How does an antibody grip a surface where oily and charged groups lie side by side? This site on a DUF3795 domain-containing protein mixes tyrosine, proline and valine with lysine, arginine and aspartate, so a binder must cover nonpolar patches without stranding charges.

The target sequence: MNTELLAPCGLYCGVCGVYMTSRDNNQKLKDKLANAYGVTPEQIACKGCLSDEKFVYCQACGIRTCVMEKNYEGCHQCKDFPCKLIDDFPVPVGKKVILRSVPARKKLGTEKWVEEEENRYRCPHCSDQLFRGSRRCGSCKELVETD

The starting antibody Fv: VH: EVQLQESGPSLVKPSQTLSLTCSVTGDLDIDVDYSWIRKFPGNKLEYMGYIDYGGSTYYHPSLKSRISITRDTSKNQYYLQLNSVTTEDTATYYCARFLSAYWGQGTSVTVSS VL: DIVLTQSPATLSVTPGDSVSLSCRASQSVGQALHWYQQKSHESPRLLIKYVKFSSSGIPSRFSGSGSGTDFTLSINSVETEDFGMYFCQQLLHRPWTFGGGTKLEIK

The predicted pose of the binder on its target:
């Protein structure tokens, strides 16, 4: 289990498109993500939320800062969850996932939670790994829905 | 390259509904959010609301009672509906993609009798 | 609502000058601050994300700094195409708000 992928907010980085694309050095998907996110393909680079190389949109994360200041591993350990930082999360689908995922991590523990998040993002047609926000499976090319 | 184009009436009468369309073209294999933002005379910008790729919406509290943001994903179109307009709704209306990283060209709307 | 105050309201400069535009927030927004440029008769263009990360295609003469409540957009050696309006935006707490703008104009 790569602990640098254990995003405190519950958005597990192992199913993040930026992380997966960077890990796999998938240039075609890098170009698509760069165009979608208004960044250069070189900026599609991430080793995880808790690593020393984070995607540009993740470098200034208020939720991660809050968790680290409280000396927690994640929001699942915070009595104030869900708080205003969660309520104001800038992407509503991300907020929806956080509100499901954080309680799941609290209930299941981190290792089982990682397994459940990875299994949740599998293509129903070919079982290959999807990422959050996939509109199309990269392997079988079928349209998919995540979240 | 992804492109956004706003369309709709340039003149709307007070008390009517303003309806605008954002048409999106280009490589759309990655799902992102879409927003409506308006610029008033005098250069004041207001973030009106957004719809994410799952269909969930957020609306500015001052507009919540009369705004609706919807979409048709088969047409790659995003819609703004603003009910009960007044002259204070006169503005240039923009659609935007992914946390306002890309903006359409804007459409000027005047509310006048 | 978080109020963003931009200063100066107008900044008159000669091409080649270096300038700094200020954005001050009524309460902390951390690093969640963007900068936009809007030239005459154009739509806004995102220049800088999250204080200091340039958007794709933005010239290196544009840079950003700050955190919390005080933020600066710097333009080294202003070019004639840089004249126009500049807005800051906070994205930490909804509703997301914009500053009133700074007009950069030729002296």
């Amino acid at each position: 289990m790569n602990t640098e992928l254990l995003a405190p907010c519950g958005l597990y980085c192992g199913v993040c498109g930026v992380y997966m694309t960077s890990r796999d050095n998938n240039q075609k998907l890098k170009d698509k993500l760069a165009n979608a996110y208004g960044v250069t393909p070189e900026q599609i680079a991430c080793k995880g939320c808790l690593s020393d190389e984070k995607f540009v949109y993740c470098q200034a994360c208020g939720i991660r800062t809050c968790v680290m200041e409280k000396n927690y591993e994640g929001c699942h350990q915070c009595k104030d969850f869900p708080c205003k930082l969660i309520d104001d999360f800038p992407v509503p689908v991300g907020k929806k996932v956080i509100l499901r995922s954080v309680p799941a991590r609290k209930k299941l523990g981190t290792e089982k939670w990682v397994e459940e998040e990875e299994n949740r993002y599998r293509c129903p047609h070919c079982s290959d790994q999807l990422f959050r926000g996939s509109r199309r499976c990269g392997s079988c090319k079928e349209l998919v829905e995540t979240d | 390259e992804v492109q956004l184009q706003e369309s709709g009436p340039s003149l709307v009468k007070p008390s009517q509904t303003l309806s605008l369309t954002c048409s999106v073209t280009g490589d759309l294999d990655i799902d992102v959010d879409y927003s409506w933002i308006r610029k008033f005379p005098g250069n004041k910008l207001e973030y009106m609301g957004y719809i994410d790729y799952g269909g969930s919406t957020y609306y500015h509290p001052s507009l919540k009672s009369r705004i609706s943001i919807t979409r048709d994903t088969s047409k790659n179109q995003y819609y703004l509906q603003l009910n009960s307009v007044t002259t204070e709704d006169t503005a240039t209306y923009y659609c935007a993609r992914f946390l306002s990283a890309y903006w359409g060209q804007g459409t000027s709307v005047t509310v006048s009798s | 609502d978080i109020v963003l105050t931009q200063s100066p309201a107008t900044l008159s400069v000669t091409p080649g000058d270096s300038v700094s535009l200020s954005c001050r927030a009524s309460q902390s927004v951390g690093q969640a601050l963007h900068w936009y440029q809007q030239k005459s008769h154009e739509s806004p263009r995102l220049l800088i994300k999250y204080v200091k990360f340039s958007s794709s295609g933005i010239p290196s003469r544009f840079s950003g700094s700050g955190s919390g409540t005080d933020f600066t957009l710097s333009i080294n050696s202003v070019e004639t195409e840089d004249f126009g309006m500049y807005f800051c935006q906070q994205l930490l707490h909804r509703p997301w708000t914009f500053g009133g703008g700074t007009k950069l104009e030729i002296k």

All structures and effects on binding here are computed, not measured. Numbering runs sequentially along each chain. Antibody residues and mutations carry VH or VL, and unmarked residues are the target's. Each trial is compared with the working design, the best so far.

What does VH Leu28Thr/VL Arg94Ser do? The leucine's backbone hydrogen-bonds to Arg135. The arginine packs against Asp88, forms a salt bridge with it and bonds to the backbone of Asp87, but lies near the like-charged Lys95. The pair ranks far worse, with no reliable binding pose. Serine's short reach may cost packing, though neither mutation is tested alone.

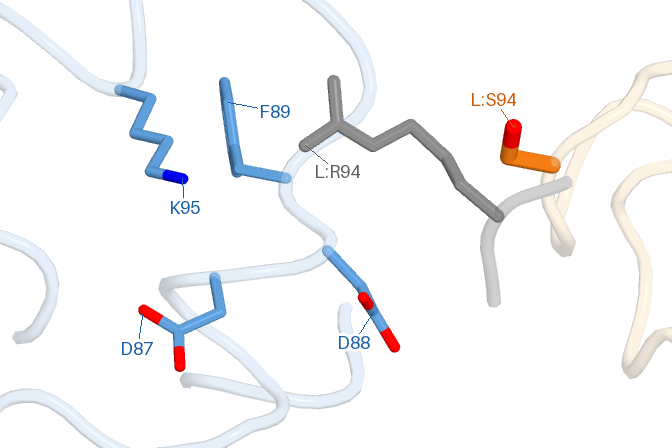
VL Arg94Ser near Asp87, Asp88 and Lys95, with the old side chain gray, the new one orange and target residues blue. Only one of the repeated predictions is pictured each time, with dashes for its possible hydrogen bonds; only those that persist from model to model count as bonds in the text.

How does VH Val32Phe/VH Tyr102His fare? The valine grazes Ala36 and Tyr37, while the tyrosine lies against Asn35 and Gly38 and bonds to the Asn35 backbone. The result ranks far worse, and its placement is uncertain. Phenylalanine might crowd the helix, or histidine might fall short of the hydrogen bond.

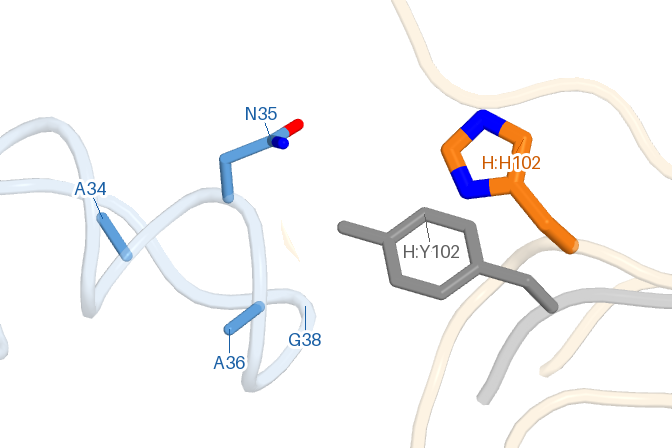
VH Tyr102His overlaid on the earlier pose, near Asn35 and Gly38.

What about VH Leu28Lys/VH Asp31Tyr? The leucine makes its backbone bond to Arg135, and the aspartate rests against Gly133 and Arg135, pairing backbones with Gly133. This ranks far worse, leaving no dependable contacts to read. Added positive charge and bulk may both sit poorly beside an arginine-bearing loop.

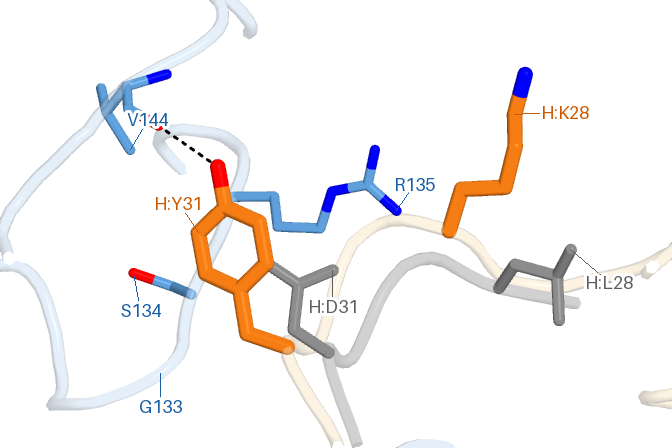
VH Asp31Tyr/VH Leu28Lys near Gly133, Ser134 and Arg135.

What follows from VL Phe53His/VL Arg94Ser, where the phenylalanine covers Val56 and Gln59 and the arginine holds Asp88? The design ranks far worse and finds no clear pose. A polar ring may suit Val56 less well, but the serine could equally be responsible.

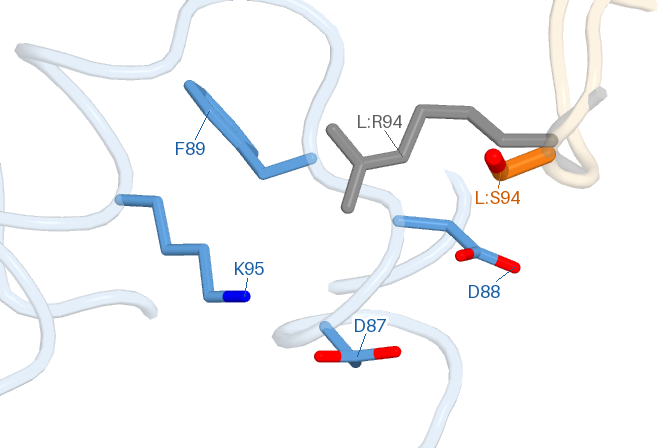
VL Arg94Ser overlaid on the earlier pose, near Asp88 and Lys95.

How does VH Tyr53Phe/VL Trp96Phe compare, given that the tyrosine meets Val93 and the tryptophan meets Pro90? It ranks far worse, without a trustworthy pose. Both positions stay aromatic, so the lost hydroxyl or the smaller ring against proline may matter.

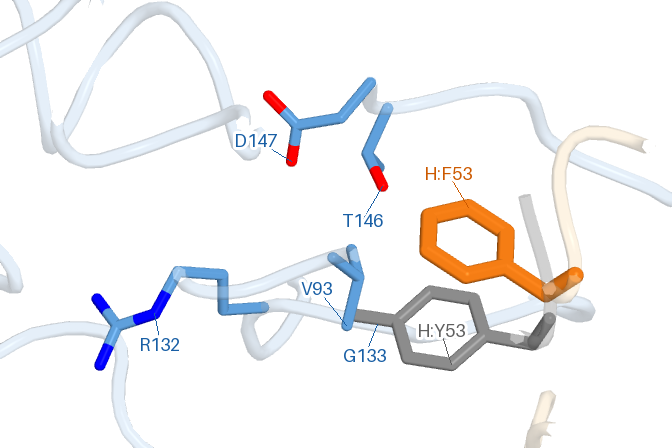
VH Tyr53Phe near Val93, Arg132 and Gly133.

What comes of VL Gln31Phe/VL Phe53Tyr? The glutamine leans on Ala60, and the phenylalanine on Val56 and Gln59. The pair ranks far worse, with its docking unresolved. Both side chains grow, perhaps beyond what this helix face accommodates.

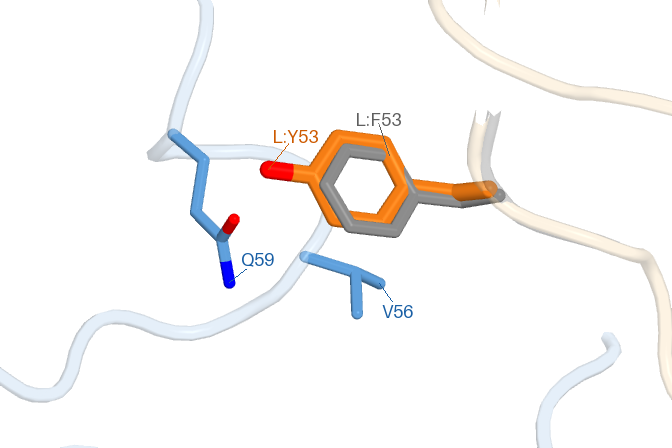
VL Phe53Tyr overlaid on the earlier pose, near Val56 and Gln59.

And VH Tyr53Ile/VL Phe53Gln, replacing the rings against Val93 and against Val56 and Gln59? This trial ranks far worse and yields no credible pose. Losing two broad packing surfaces is a plausible cause.

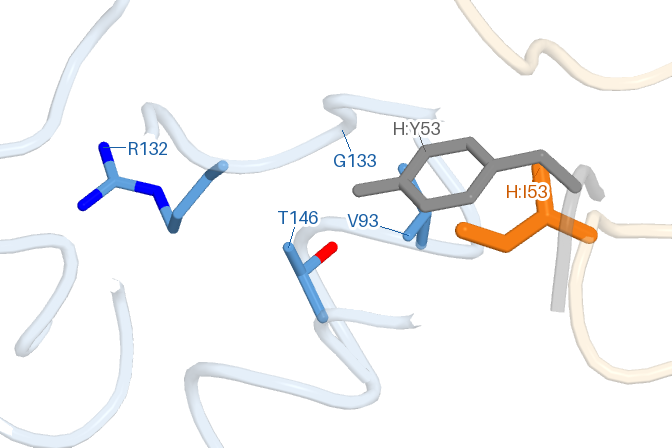
VH Tyr53Ile near Val93, Arg132 and Gly133.

What happens with VL Phe53Tyr/VL Arg94Ser, which alters the contacts at Val56, Gln59 and Asp88? It ranks far worse, again with no settled pose. Each mutation has also fared badly with other partners, which casts suspicion on both without separating them.

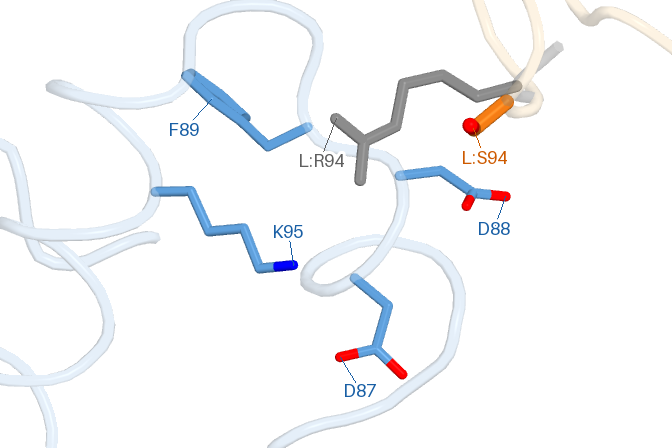
VL Arg94Ser near Asp87, Asp88 and Lys95.

Where does VH Arg97Gln/VL Arg94Tyr land? The VH arginine only brushes Ala36, while the VL arginine bridges to Asp88. The variant ranks far worse, and its pose is too uncertain to explain why. VH Arg97, at the base of CDR-H3, might support that loop's shape.

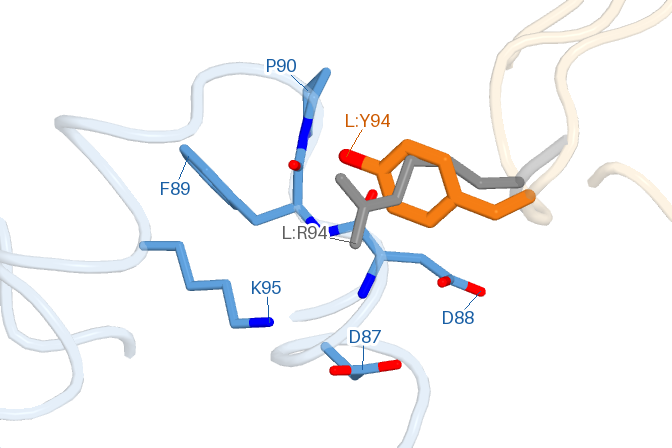
VL Arg94Tyr overlaid on the earlier pose, near Asp88, Pro90 and Lys95.

What is the effect of VH Ala101Ile/VL Gly30Leu? The alanine just reaches Tyr37, and the glycine has no steady contact. The pair ranks better and becomes the working design. Isoleucine lightly touches Tyr37, Gly38 and Tyr57, and leucine skims Gly62. Extra nonpolar surface may fill gaps, though such faint contacts explain the gain only partly.

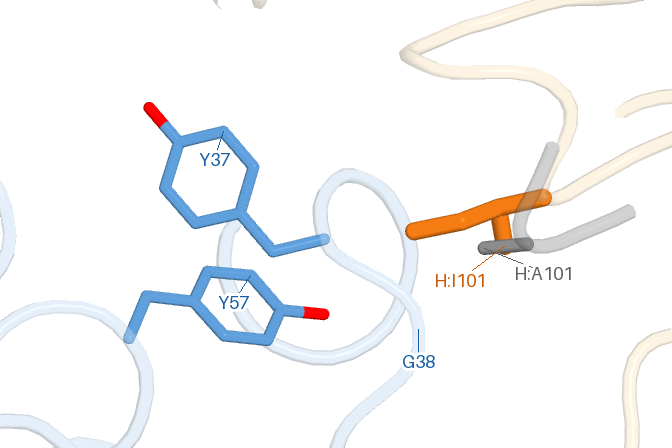
VH Ala101Ile near Tyr37, Gly38 and Tyr57.

How does VH Val32Ile/VL Gln31Leu do? The valine now lacks a steady contact, and the glutamine sits on Ala60. This ranks better, and both mutations are kept. Isoleucine finds no steady partner, while leucine packs against Ala60, joined by VL Tyr50. VL Ser56 gains Val39, but VH Asp27 loses its Lys32 salt bridge, and VH Ile30 leaves Ala36 and Tyr37. Leucine plausibly matches alanine's methyl group better than an amide does, although the credit cannot be divided.

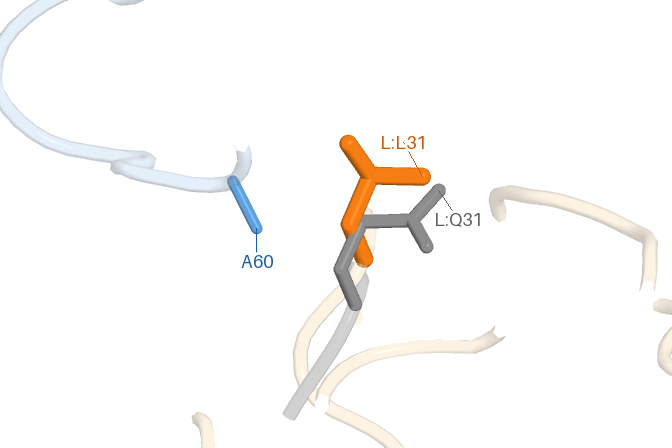
VL Gln31Leu beside Ala60.

What of VH Ile101Tyr/VL Leu30Phe, at the light contacts with Tyr37, Gly38, Tyr57 and Gly62? The design ranks far worse and has no convincing pose. Spaces that accept branched side chains may be too tight for rings.

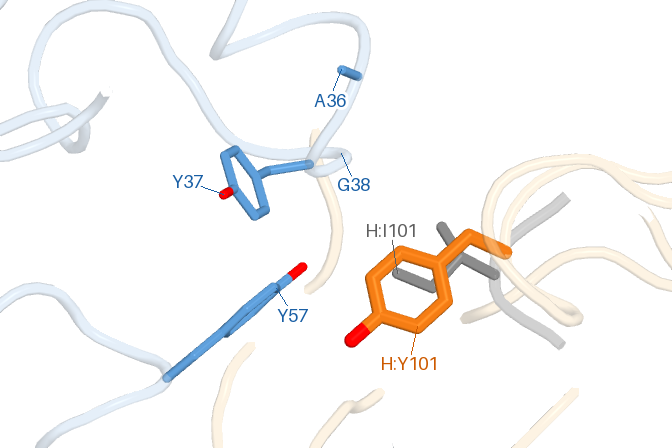
VH Ile101Tyr near Tyr37, Gly38 and Tyr57.

What does VH Asp31Asn/VH Phe98Ile bring? In the working design, the aspartate touches Val93, Gly133 and Arg135, with a backbone bond to Gly133, and the phenylalanine touches Ala36. The pair ranks worse. Asparagine keeps the Gly133 bond and adds one to the Ser134 backbone, while isoleucine meets Pro92 instead of Ala36. The Lys32 salt bridge returns, but VH Asp33 leaves Pro92 and VL Tyr50 leaves Ala60. Removing the central ring may unsettle the surrounding packing.

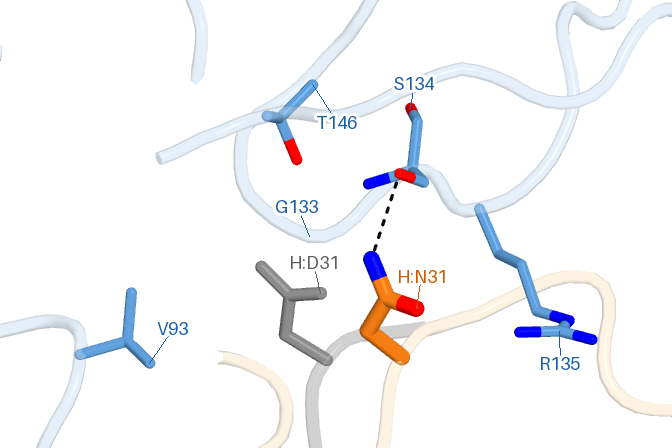
VH Asp31Asn near Gly133, Ser134 and Arg135.

How about VH Asp31Asn/VL Arg94Ser, changing the partners of Gly133 and Asp88? It ranks far worse. Asparagine again bonds to Gly133 and Ser134. Serine hydrogen-bonds to Asp88, but the packing, salt bridge and Asp87 bond disappear. Hydrogen bonds alone seem a poor substitute for a large side chain here.

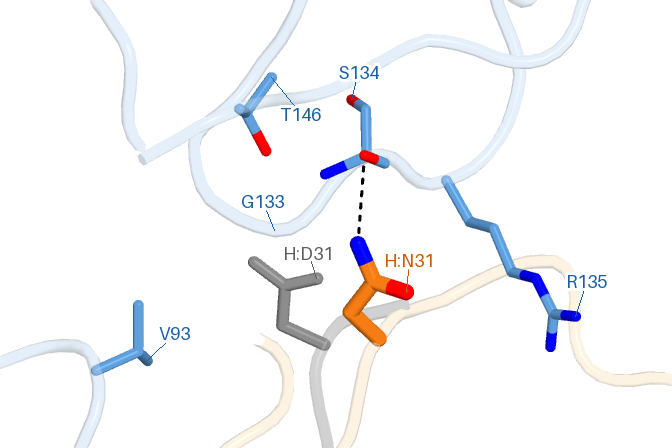
VH Asp31Asn near Val93, Gly133 and Ser134.

What results from VH Ile101Tyr/VL Phe53Leu, where the isoleucine grazes Tyr37, Gly38 and Tyr57 and the phenylalanine covers Val56 and Gln59? This ranks far worse, with no reliable pose. Tyrosine may crowd its pocket, or leucine may cover too little of the helix.

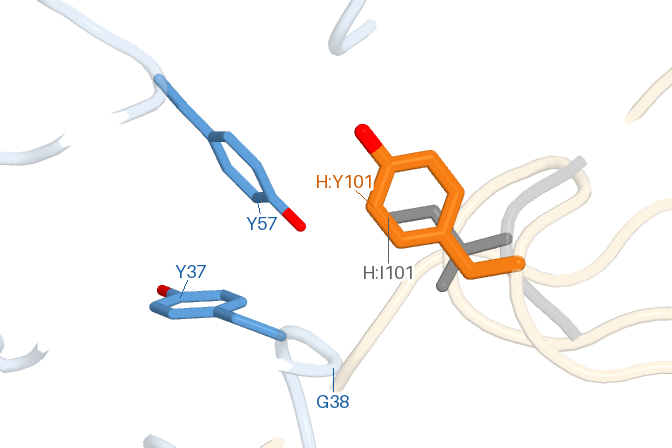
VH Ile101Tyr near Tyr37, Gly38 and Tyr57.

And VH Asp31Asn/VL Arg94Tyr, replacing the aspartate against Gly133 and the arginine against Asp88? The pair ranks far better and is carried forward. Asparagine keeps Val93 and the Gly133 bond, and tyrosine packs on Asp88 while retaining the backbone bond. VH Ile30 gains a backbone bond to Arg135, and VL Ser56 releases Gly38 and Val39.

The serine version differs only at VL 94, so tyrosine clearly outranks serine there, probably by preserving bulk. It also removes arginine's charge near Lys95. Its earlier poor showing may reflect VH Arg97Gln or the different background.

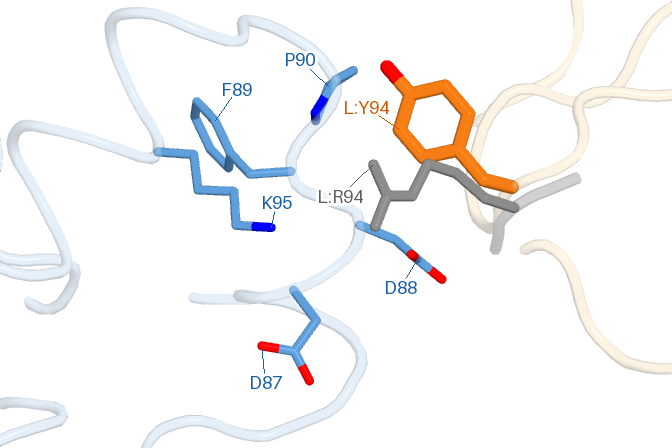
VL Arg94Tyr near Asp88, Pro90 and Lys95.

Which design is best overall? This last one ranks far better than the start and has a confidently predicted interface. It carries VH Asp31Asn/Val32Ile/Ala101Ile and VL Gly30Leu/Gln31Leu/Arg94Tyr.

Its sequence: VH: EVQLQESGPSLVKPSQTLSLTCSVTGDLDINIDYSWIRKFPGNKLEYMGYIDYGGSTYYHPSLKSRISITRDTSKNQYYLQLNSVTTEDTATYYCARFLSIYWGQGTSVTVSS VL: DIVLTQSPATLSVTPGDSVSLSCRASQSVLLALHWYQQKSHESPRLLIKYVKFSSSGIPSRFSGSGSGTDFTLSINSVETEDFGMYFCQQLLHYPWTFGGGTKLEIK

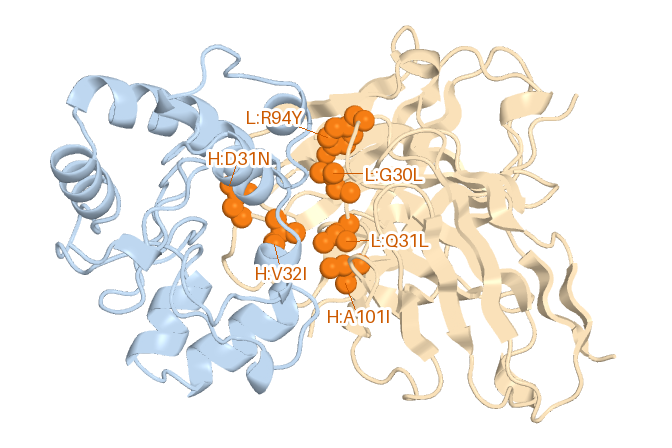
The final complex, target pale blue and binder pale orange, with side chains changed from the start as orange spheres.

What does this target want from a binder? The predictions favor a nonpolar center, with VH Phe98, VH Leu99, VH Ile101 and VL Tyr50 around Tyr57, VL Trp96 on Pro90, VL Phe53 on Val56 and VL Leu31 on Ala60. Polar contacts frame it: VH Asp27 and VH Asp29 pair with Arg135 and Arg136, VH Asp52 pairs with Lys96, and VH Asn31 bonds to Gly133 through its backbone. At Asp88, beside VL His93, they favor a large side chain at VL 94, and a salt bridge appears dispensable.

They disfavor serine at VL 94 and, less certainly because mutations come in pairs, tyrosine at VH 101, new rings at VH 32, VL 30 or VL 31, and replacing VL Phe53, VH Tyr53 or VH Phe98.